User: The target is a transcription regulator PadR N-terminal domain-containing protein: MPTGEPSSGWLRGMLPLLLVALLAQGDQHGYALVQQLAAQGFGTVRGGALYPVLARLENDGLVEARWQAGEGGPGRKVYRLTDAGRARLREERVGWEHFSGSVDRLLARVDDVDRERT

The starting nanobody, numbered sequentially like the target, is: QVQLVESGGGVVQPGRSLRLSCAASGFTLIYFQTGWYRQAPGKQRELVASIGGGKGKTNYADSVKGRFTISRDNSKNTMYLQMNSLKPEDTAVYYCAKASPFLLGDSFGYWGQGTQVTVSS

Folding the sequences together gives this model.
Amino acid sequence: MPTGEPSSGWLRGMLPLLLVALLAQGDQHGYALVQQLAAQGFGTVRGGALYPVLARLENDGLVEARWQAGEGGPGRKVYRLTDAGRARLREERVGWEHFSGSVDRLLARVDDVDRERT
Amino acid sequence: QVQLVESGGGVVQPGRSLRLSCAASGFTLIYFQTGWYRQAPGKQRELVASIGGGKGKTNYADSVKGRFTISRDNSKNTMYLQMNSLKPEDTAVYYCAKASPFLLGDSFGYWGQGTQVTVSS
Repeated sequence: MPTGEPSSGWLRGMLPLLLVALLAQGDQHGYALVQQLAAQGFGTVRGGALYPVLARLENDGLVEARWQAGEGGPGRKVYRLTDAGRARLREERVGWEHFSGSVDRLLARVDDVDRERT
Repeated sequence: QVQLVESGGGVVQPGRSLRLSCAASGFTLIYFQTGWYRQAPGKQRELVASIGGGKGKTNYADSVKGRFTISRDNSKNTMYLQMNSLKPEDTAVYYCAKASPFLLGDSFGYWGQGTQVTVSS
């Protein structure tokens, strides 16, 4: 799948899960989250897509934000995963494993059919 | 397995109060976004109140602000809806709900069986 805009339905639906998973690895500001998503092959996520999701996660109690004063520059918001966020991530991992496994099994049936036809 | 069991519904006169309870099992209630929905006959189910996990925020439908209060008791793993100044328009089946996994949408995916609230003279 080509990288780029978060117009993909998959990325749009995945973004809350991806952000919670990244924050489980450490507190980060929004720009760092954008950089990590790109580095891991999820493509470029614009602030207009990213920050509304972070705000929803914060409103839902899954993420907290603190203002960090800048060292000679502007401050920045630093996000962390809450205990509620960690509990949610555990649930989300189980659900993802079940869903993705089902998709993989269905796709494997296509491979079996193709093998039988050759 | 996630279970949600509502109680506390009944028939009351306008202006009176009721307190609904939602006993939760299979998850630690205060860590998850949960809420109350209602459905009147012939109408779509609508959000009444919700509360986020942990220090997450509460939200209320405009039609109930100032009259209804959502709360939780962690020691009982139970969520409440205090309904004051009840009006005939509040007549509905009330459901408690828990947020679905992200990949299944931004909706609530786990529901109780509901408790009837009827407000009539």

All structures and binding outcomes here come from computation, not from measurement.

In the binder, CDR1 Phe32 rests against target Ala87, Arg88 and Glu91, while CDR3 Leu104 and Gly105 make no steady contact. Do F32W, L104G and G105A together disrupt association?

Advisor: Yes, predicted association is disrupted, and the starting design remains the reference. The variant has no reliable pose, so contacts cannot explain the loss.

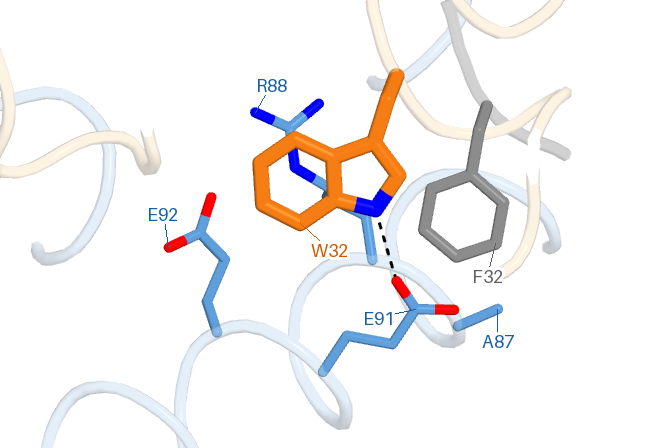
F32W beside target Ala87, Arg88, Glu91 and Glu92, with the old side chain gray, the new one orange and target residues blue. Here and below, any dashes link polar atoms that lie close in one sampled model; the discussion ignores those that don't recur across predictions.

User: Binder Gly54 in CDR2 grazes target Ala84. Is G54V a favourable change?

Advisor: No, it is predicted to be strongly unfavourable, with no clear placement. A branched side chain may not fit the loop as it sits in this reference.

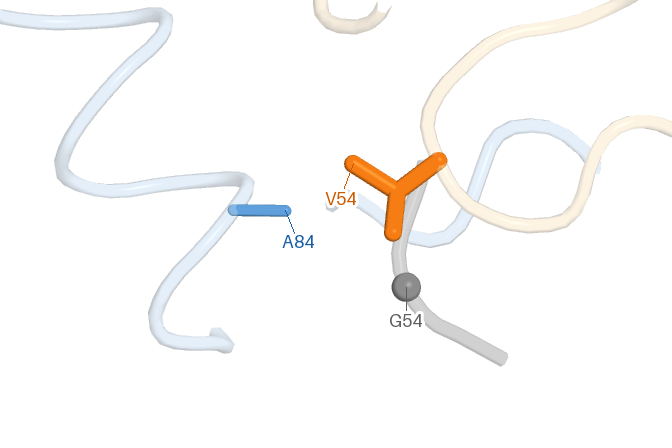
G54V beside target Ala84.

User: Binder Gly53 shares a backbone hydrogen bond with target Asp60, and binder Lys98 forms a salt bridge with target Glu91. Binder Phe102 nestles among target Pro16, Leu17, Val20, Leu57, Leu62, Arg88 and Glu92. Are G53R, K98Y and F102V likely to hurt the interaction?

Advisor: Yes, they are expected to hurt it badly. No dependable pose emerges. Losing the charge pair and shrinking a well-packed side chain could both contribute.

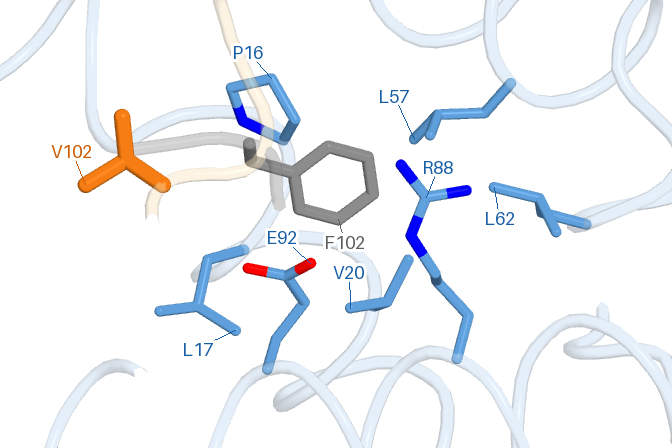
F102V among target Pro16, Leu17, Val20, Leu57 and Leu62.

User: Binder Leu103 in CDR3 lies against target Met14 and Trp96. Does L103G disrupt association?

Advisor: Yes, modelled association is severely disrupted, and the pose is uncertain. Glycine probably leaves these nonpolar helix residues uncovered and loosens the loop.

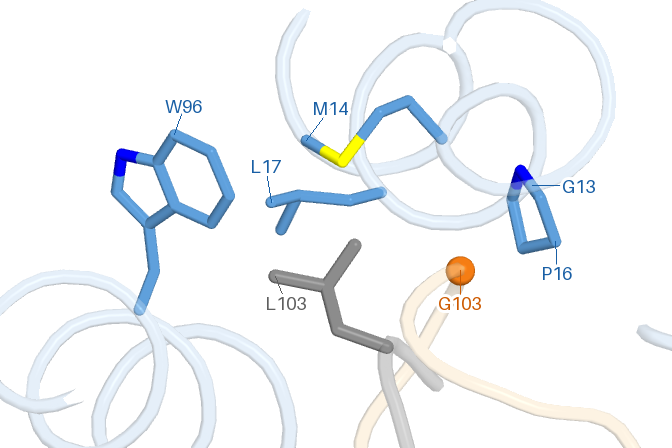
L103G near target Met14, Leu17 and Trp96.

User: Binder Gly53 bonds to target Asp60, binder Asn59 has no lasting contact, and binder Phe102 covers the patch around target Leu17. Is combining G53M, N59S and F102I favourable?

Advisor: No, the prediction is very unfavourable, without a settled pose. Isoleucine may be a poor substitute for a flat ring, but its effect is not isolated.

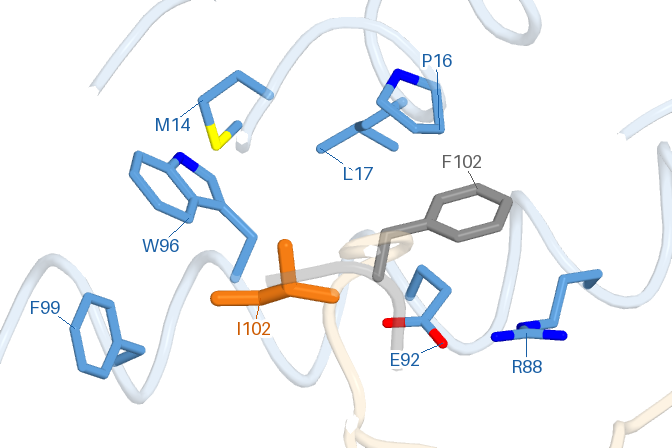
F102I near target Pro16, Leu17, Glu92 and Trp96.

User: Binder Gly53 meets target Asp60 backbone to backbone. Is G53P alone likely to hurt the interaction?

Advisor: Yes, it is predicted to hurt, and the binder's position is unresolved. Proline restricts the backbone and lacks an amide hydrogen, which may not suit the reference's CDR2 arrangement.

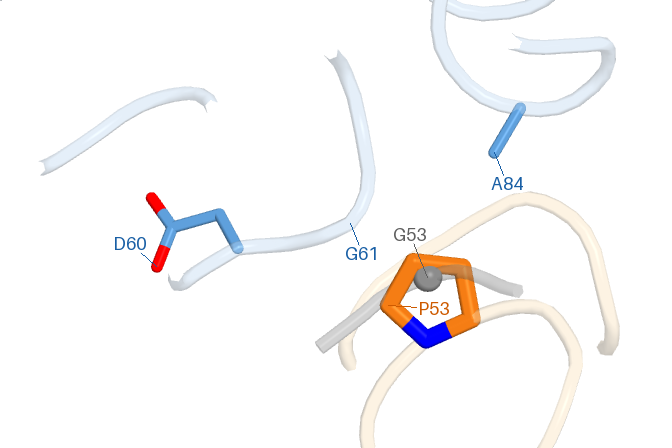
G53P beside target Asp60, Gly61 and Ala84.

User: Binder Leu104 has no consistent target partner. Does L104G alone disrupt association?

Advisor: Yes, computed association is disrupted, with no trustworthy pose. The starting contacts do not explain this, though another glycine might make CDR3 too flexible.

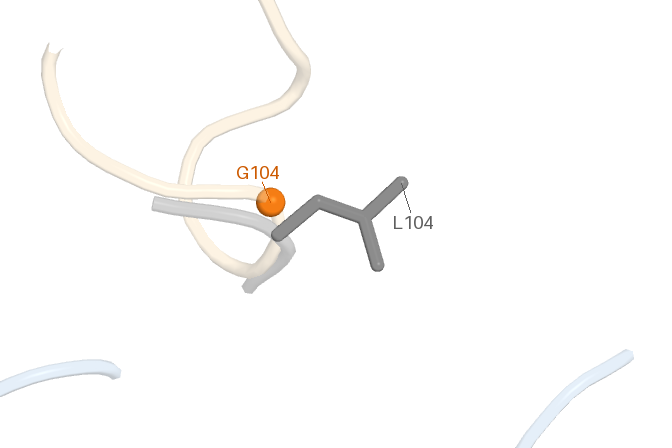
L104G, with no target residue close enough to draw.

User: Binder Gly53 bonds to target Asp60, binder Lys55 lacks a steady partner, and binder Leu103 touches target Met14 and Trp96. Are G53S, K55M and L103S favourable together?

Advisor: No, they are predicted to be highly unfavourable. No convincing complex results. Short, polar serine may lose leucine's packing, although the other changes could share the blame.

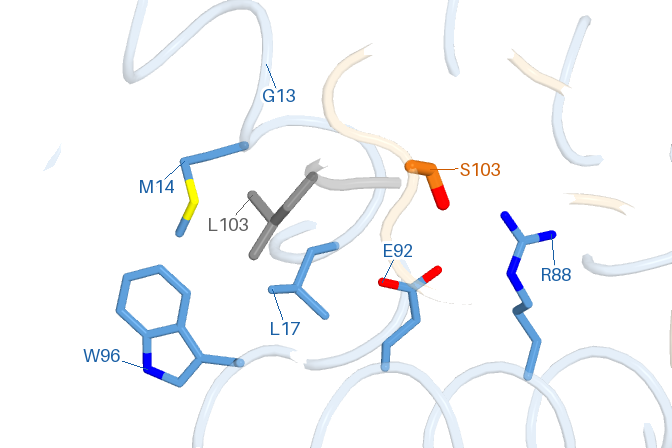
L103S near target Met14 and Trp96, with the variant laid onto the reference pose.

User: Binder Tyr31 leans on target Asp83, Ala84 and Ala87. Binder Lys98 pairs with target Glu91, and binder Leu103 meets target Met14 and Trp96. Are Y31D, K98R and L103G likely to hurt?

Advisor: Yes, a large loss is expected, and placement is unreliable. L103G is very damaging by itself, and the new aspartate might also repel target Asp83.

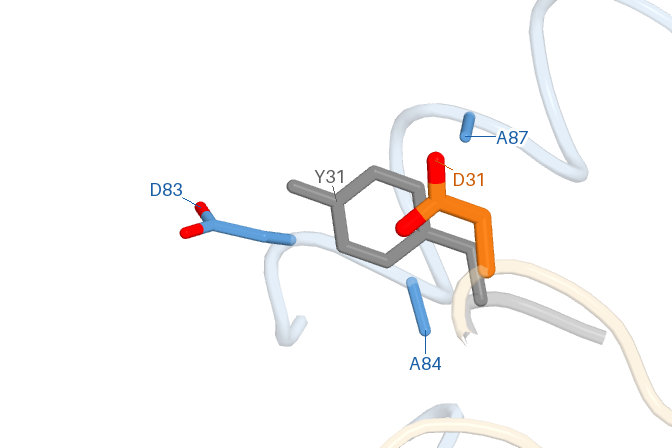
Y31D beside target Asp83, Ala84 and Ala87.

User: Binder Phe102 packs around target Leu17 and makes a backbone hydrogen bond to target Glu92. Does F102P disrupt association?

Advisor: Yes, association is predicted to be disrupted, leaving no clear pose. Proline removes both the aromatic ring and the backbone amide hydrogen, and either could matter.

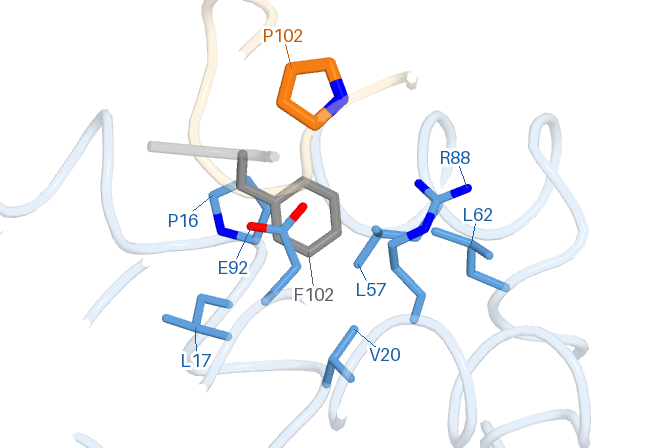
F102P among target Pro16, Leu17, Arg88 and Glu92.

User: Binder Gly52 in CDR2 only brushes target Asp60. Is G52H favourable?

Advisor: No, it is computed to be unfavourable. The pose is uncertain, but histidine may crowd the loop where it approaches the target.

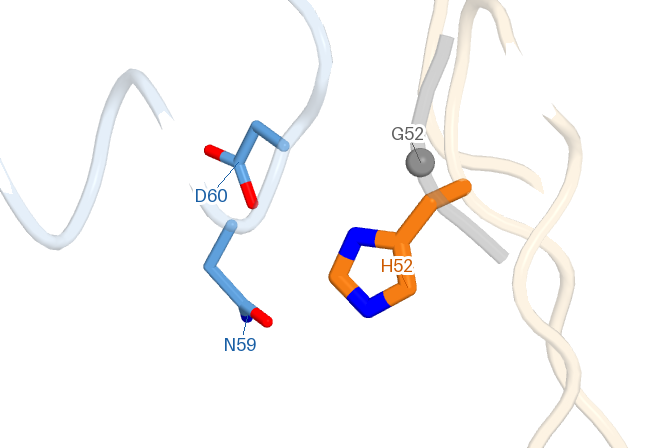
G52H beside target Asn59 and Asp60.

User: The ring of binder Phe102 contacts nonpolar target residues including Leu17, Val20 and Leu57. Is F102M likely to hurt the interaction?

Advisor: Yes, it is expected to hurt, and no firm pose appears. Methionine is also hydrophobic, which suggests that the ring's shape and size matter too.

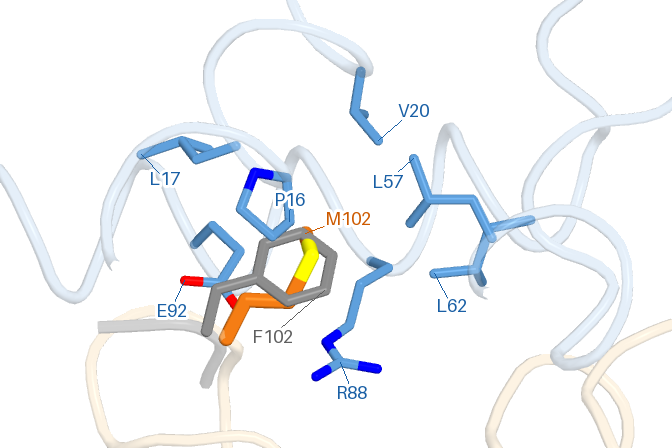
F102M among target Leu17, Val20, Leu57 and Leu62.

User: Binder Gly53 bonds to target Asp60, binder Gly56 skims target Asn59, Asp60 and Gly61, and binder Tyr110 just reaches target Glu91. Do G53R, G56K and Y110R disrupt association?

Advisor: Yes, predicted association is greatly disrupted, with no dependable placement. Positive charges can complement an acidic surface, but replacing two loop glycines with long side chains may outweigh any attraction.

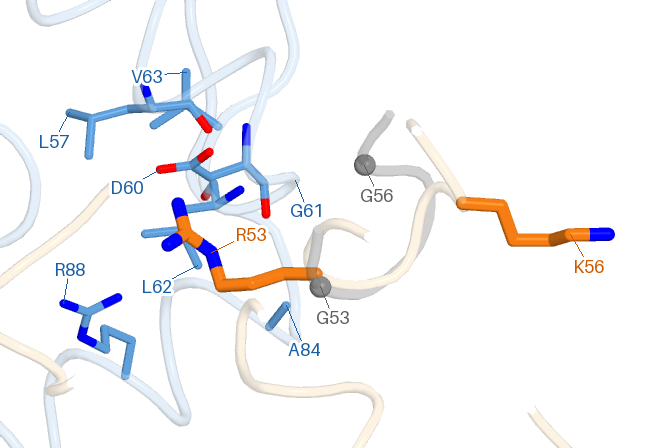
G53R and G56K near target Asp60, Gly61 and Leu62, with the variant laid onto the reference pose.

User: Binder Gln33 and Gly56 lightly touch target Asp60, while binder Lys57 packs against target Asn59 and shares a backbone hydrogen bond with it. Is combining Q33Y, G56Q and K57T favourable?

Advisor: No, it is modelled as very unfavourable. Without a reliable pose the cause is unclear, though added bulk near the target's helix end is a possibility.

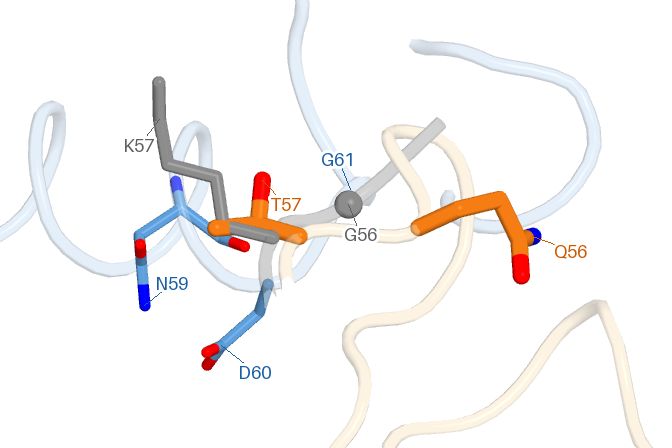
K57T and G56Q near target Asn59, Asp60 and Gly61, with the variant laid onto the reference pose.

User: Binder Lys57 holds target Asn59, while binder Phe102 and Leu103 cover the surface around target Leu17 and Trp96. Are K57S, F102N and L103K likely to hurt?

Advisor: Yes, they are predicted to hurt greatly, and the complex is poorly defined. Making both CDR3 residues polar may cost too much packing, but no single change can be blamed.

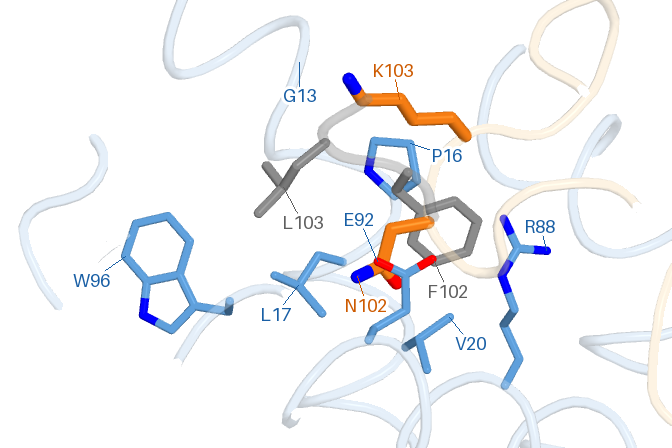
F102N and L103K near target Leu17, Glu92 and Trp96, with the variant laid onto the reference pose.

User: Binder Phe32 rests on target Ala87, Arg88 and Glu91, binder Gly53 bonds to target Asp60, and binder Gly54 grazes target Ala84. Do F32W, G53P and G54V disrupt association?

Advisor: No, predicted association is strongly promoted, and this variant becomes the reference. The pose shifts. Binder Trp32 packs against target Arg88, Glu91 and Glu92 and hydrogen-bonds to Glu91. Binder Pro53 rests on target Asp60, and binder Val54 on target Gly61 and Ala84.

Binder Thr28 gains hydrogen bonds to target Glu91, and the backbone of binder Tyr31 bonds to target Arg88. In exchange, Tyr31 leaves target Asp83, and binder Lys57 releases target Asn59.

G53P and G54V each do harm alone, so the changes probably cooperate in the shifted pose. No variant isolates F32W.

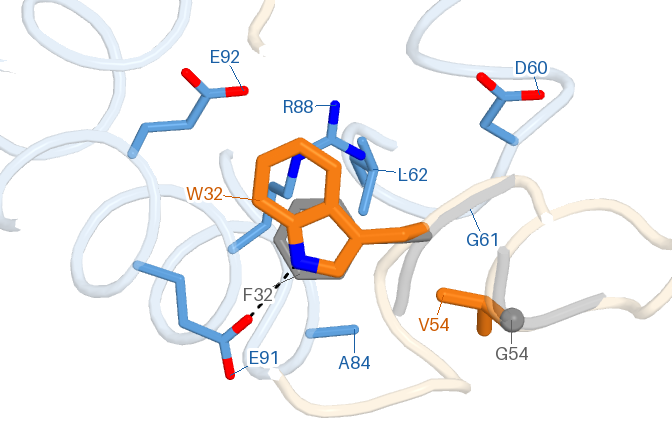
F32W and G54V near target Gly61, Ala84, Arg88 and Glu91, with the old binder laid onto the new pose.

User: Binder Pro53 now sits against target Asp60. Is P53E favourable?

Advisor: No, it is predicted to be unfavourable, so proline stays. Binder Glu53 touches target Asp60 and Leu62 and forms a salt bridge with target Arg88, but brings its negative charge close to Asp60. That repulsion, perhaps with the loss of proline's rigidity, seems to outweigh the bridge.

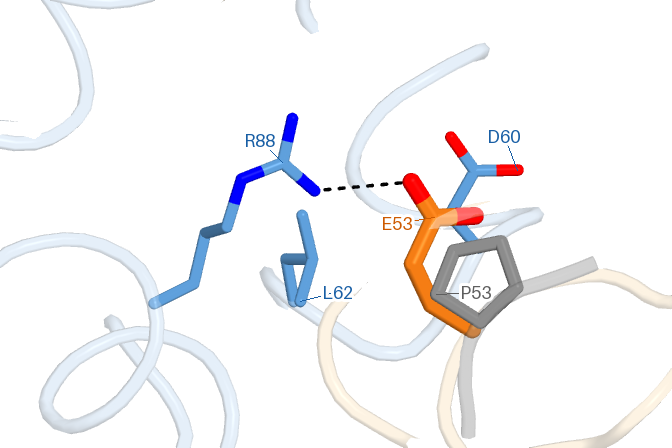
P53E beside target Asp60, Leu62 and Arg88.

User: Binder Trp32 lies along target Arg88, Glu91 and Glu92. Is W32S likely to hurt the interaction?

Advisor: Yes, it is expected to hurt severely, so tryptophan stays. No reliable pose remains, probably because serine is too small to cover this helix face.

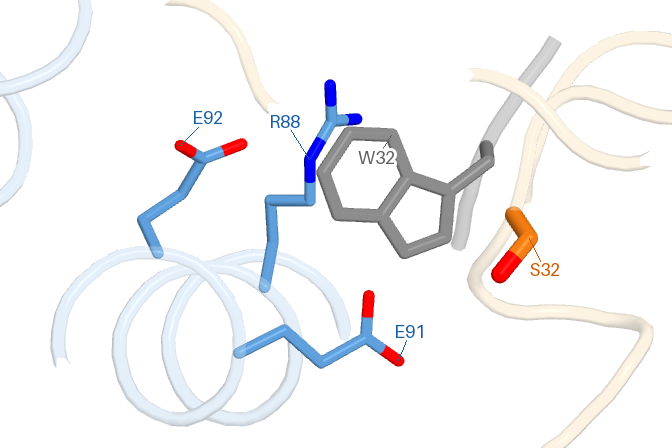
W32S beside target Arg88, Glu91 and Glu92.

User: Binder Leu103 still contacts target Met14 and Trp96. Does L103K disrupt association?

Advisor: No, modelled association is promoted, making this the reference. Binder Lys103 gives up those contacts and makes a backbone hydrogen bond to target Arg88. Binder Phe102 gains target Trp96 while leaving target Pro16, Leu57 and Arg88, and binder Lys55 settles against target Asp60 and Gly61.

The lysine at 103 forms no salt bridge, so the gain may come from this rearrangement. Its earlier appearance, with K57S and F102N on a different reference, does not isolate its effect.

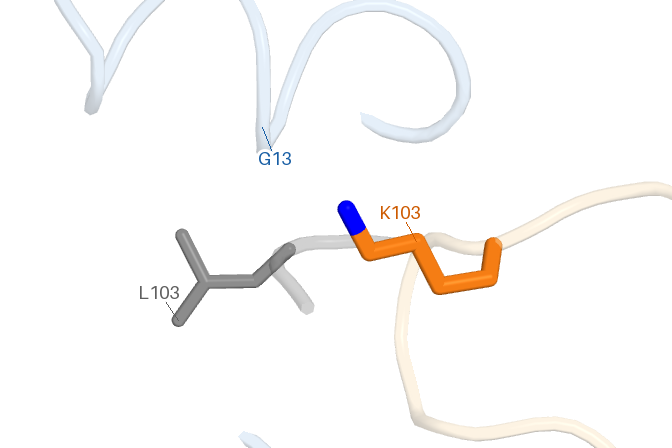
L103K near target Gly13, with the old binder laid onto the new pose.

User: Which design is best overall, and what does this target want from a binder?

Advisor: The best carries F32W, G53P, G54V and L103K. It is predicted to bind far better than the start, with a confidently modelled interface: QVQLVESGGGVVQPGRSLRLSCAASGFTLIYWQTGWYRQAPGKQRELVASIGPVKGKTNYADSVKGRFTISRDNSKNTMYLQMNSLKPEDTAVYYCAKASPFKLGDSFGYWGQGTQVTVSS

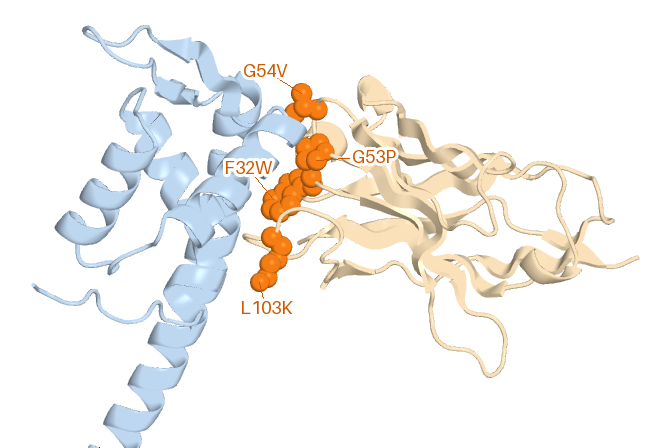
The whole final complex, with the target pale blue, the binder pale orange and side chains that differ from the start as orange spheres.

The predictions favour large aromatic residues at binder positions 31 and 32, against the target helix bearing Ala84, Arg88 and Glu91. The evidence is strongest for binder Trp32, which joins Thr28 in hydrogen-bonding to target Glu91. In CDR2, they favour compact, nonpolar Pro53 and Val54 against target Asp60 and Gly61, a benefit seen only as a set with Trp32. Binder Lys55 adds a hydrogen bond to the backbone of target Glu58.

In CDR3, they favour the aromatic ring of Phe102 against target Leu17 and Trp96, and a long side chain at binder position 103, where lysine beats leucine in the shifted pose. They also favour keeping binder Leu104, which ends up against target Pro16, Arg56 and Leu57.

On the binder, the predictions argue against replacing Phe102, shrinking Trp32 to serine, putting glycine at 103 or 104 or histidine at 52, making G53P or G54V alone, and placing a negative charge at 53 beside target Asp60.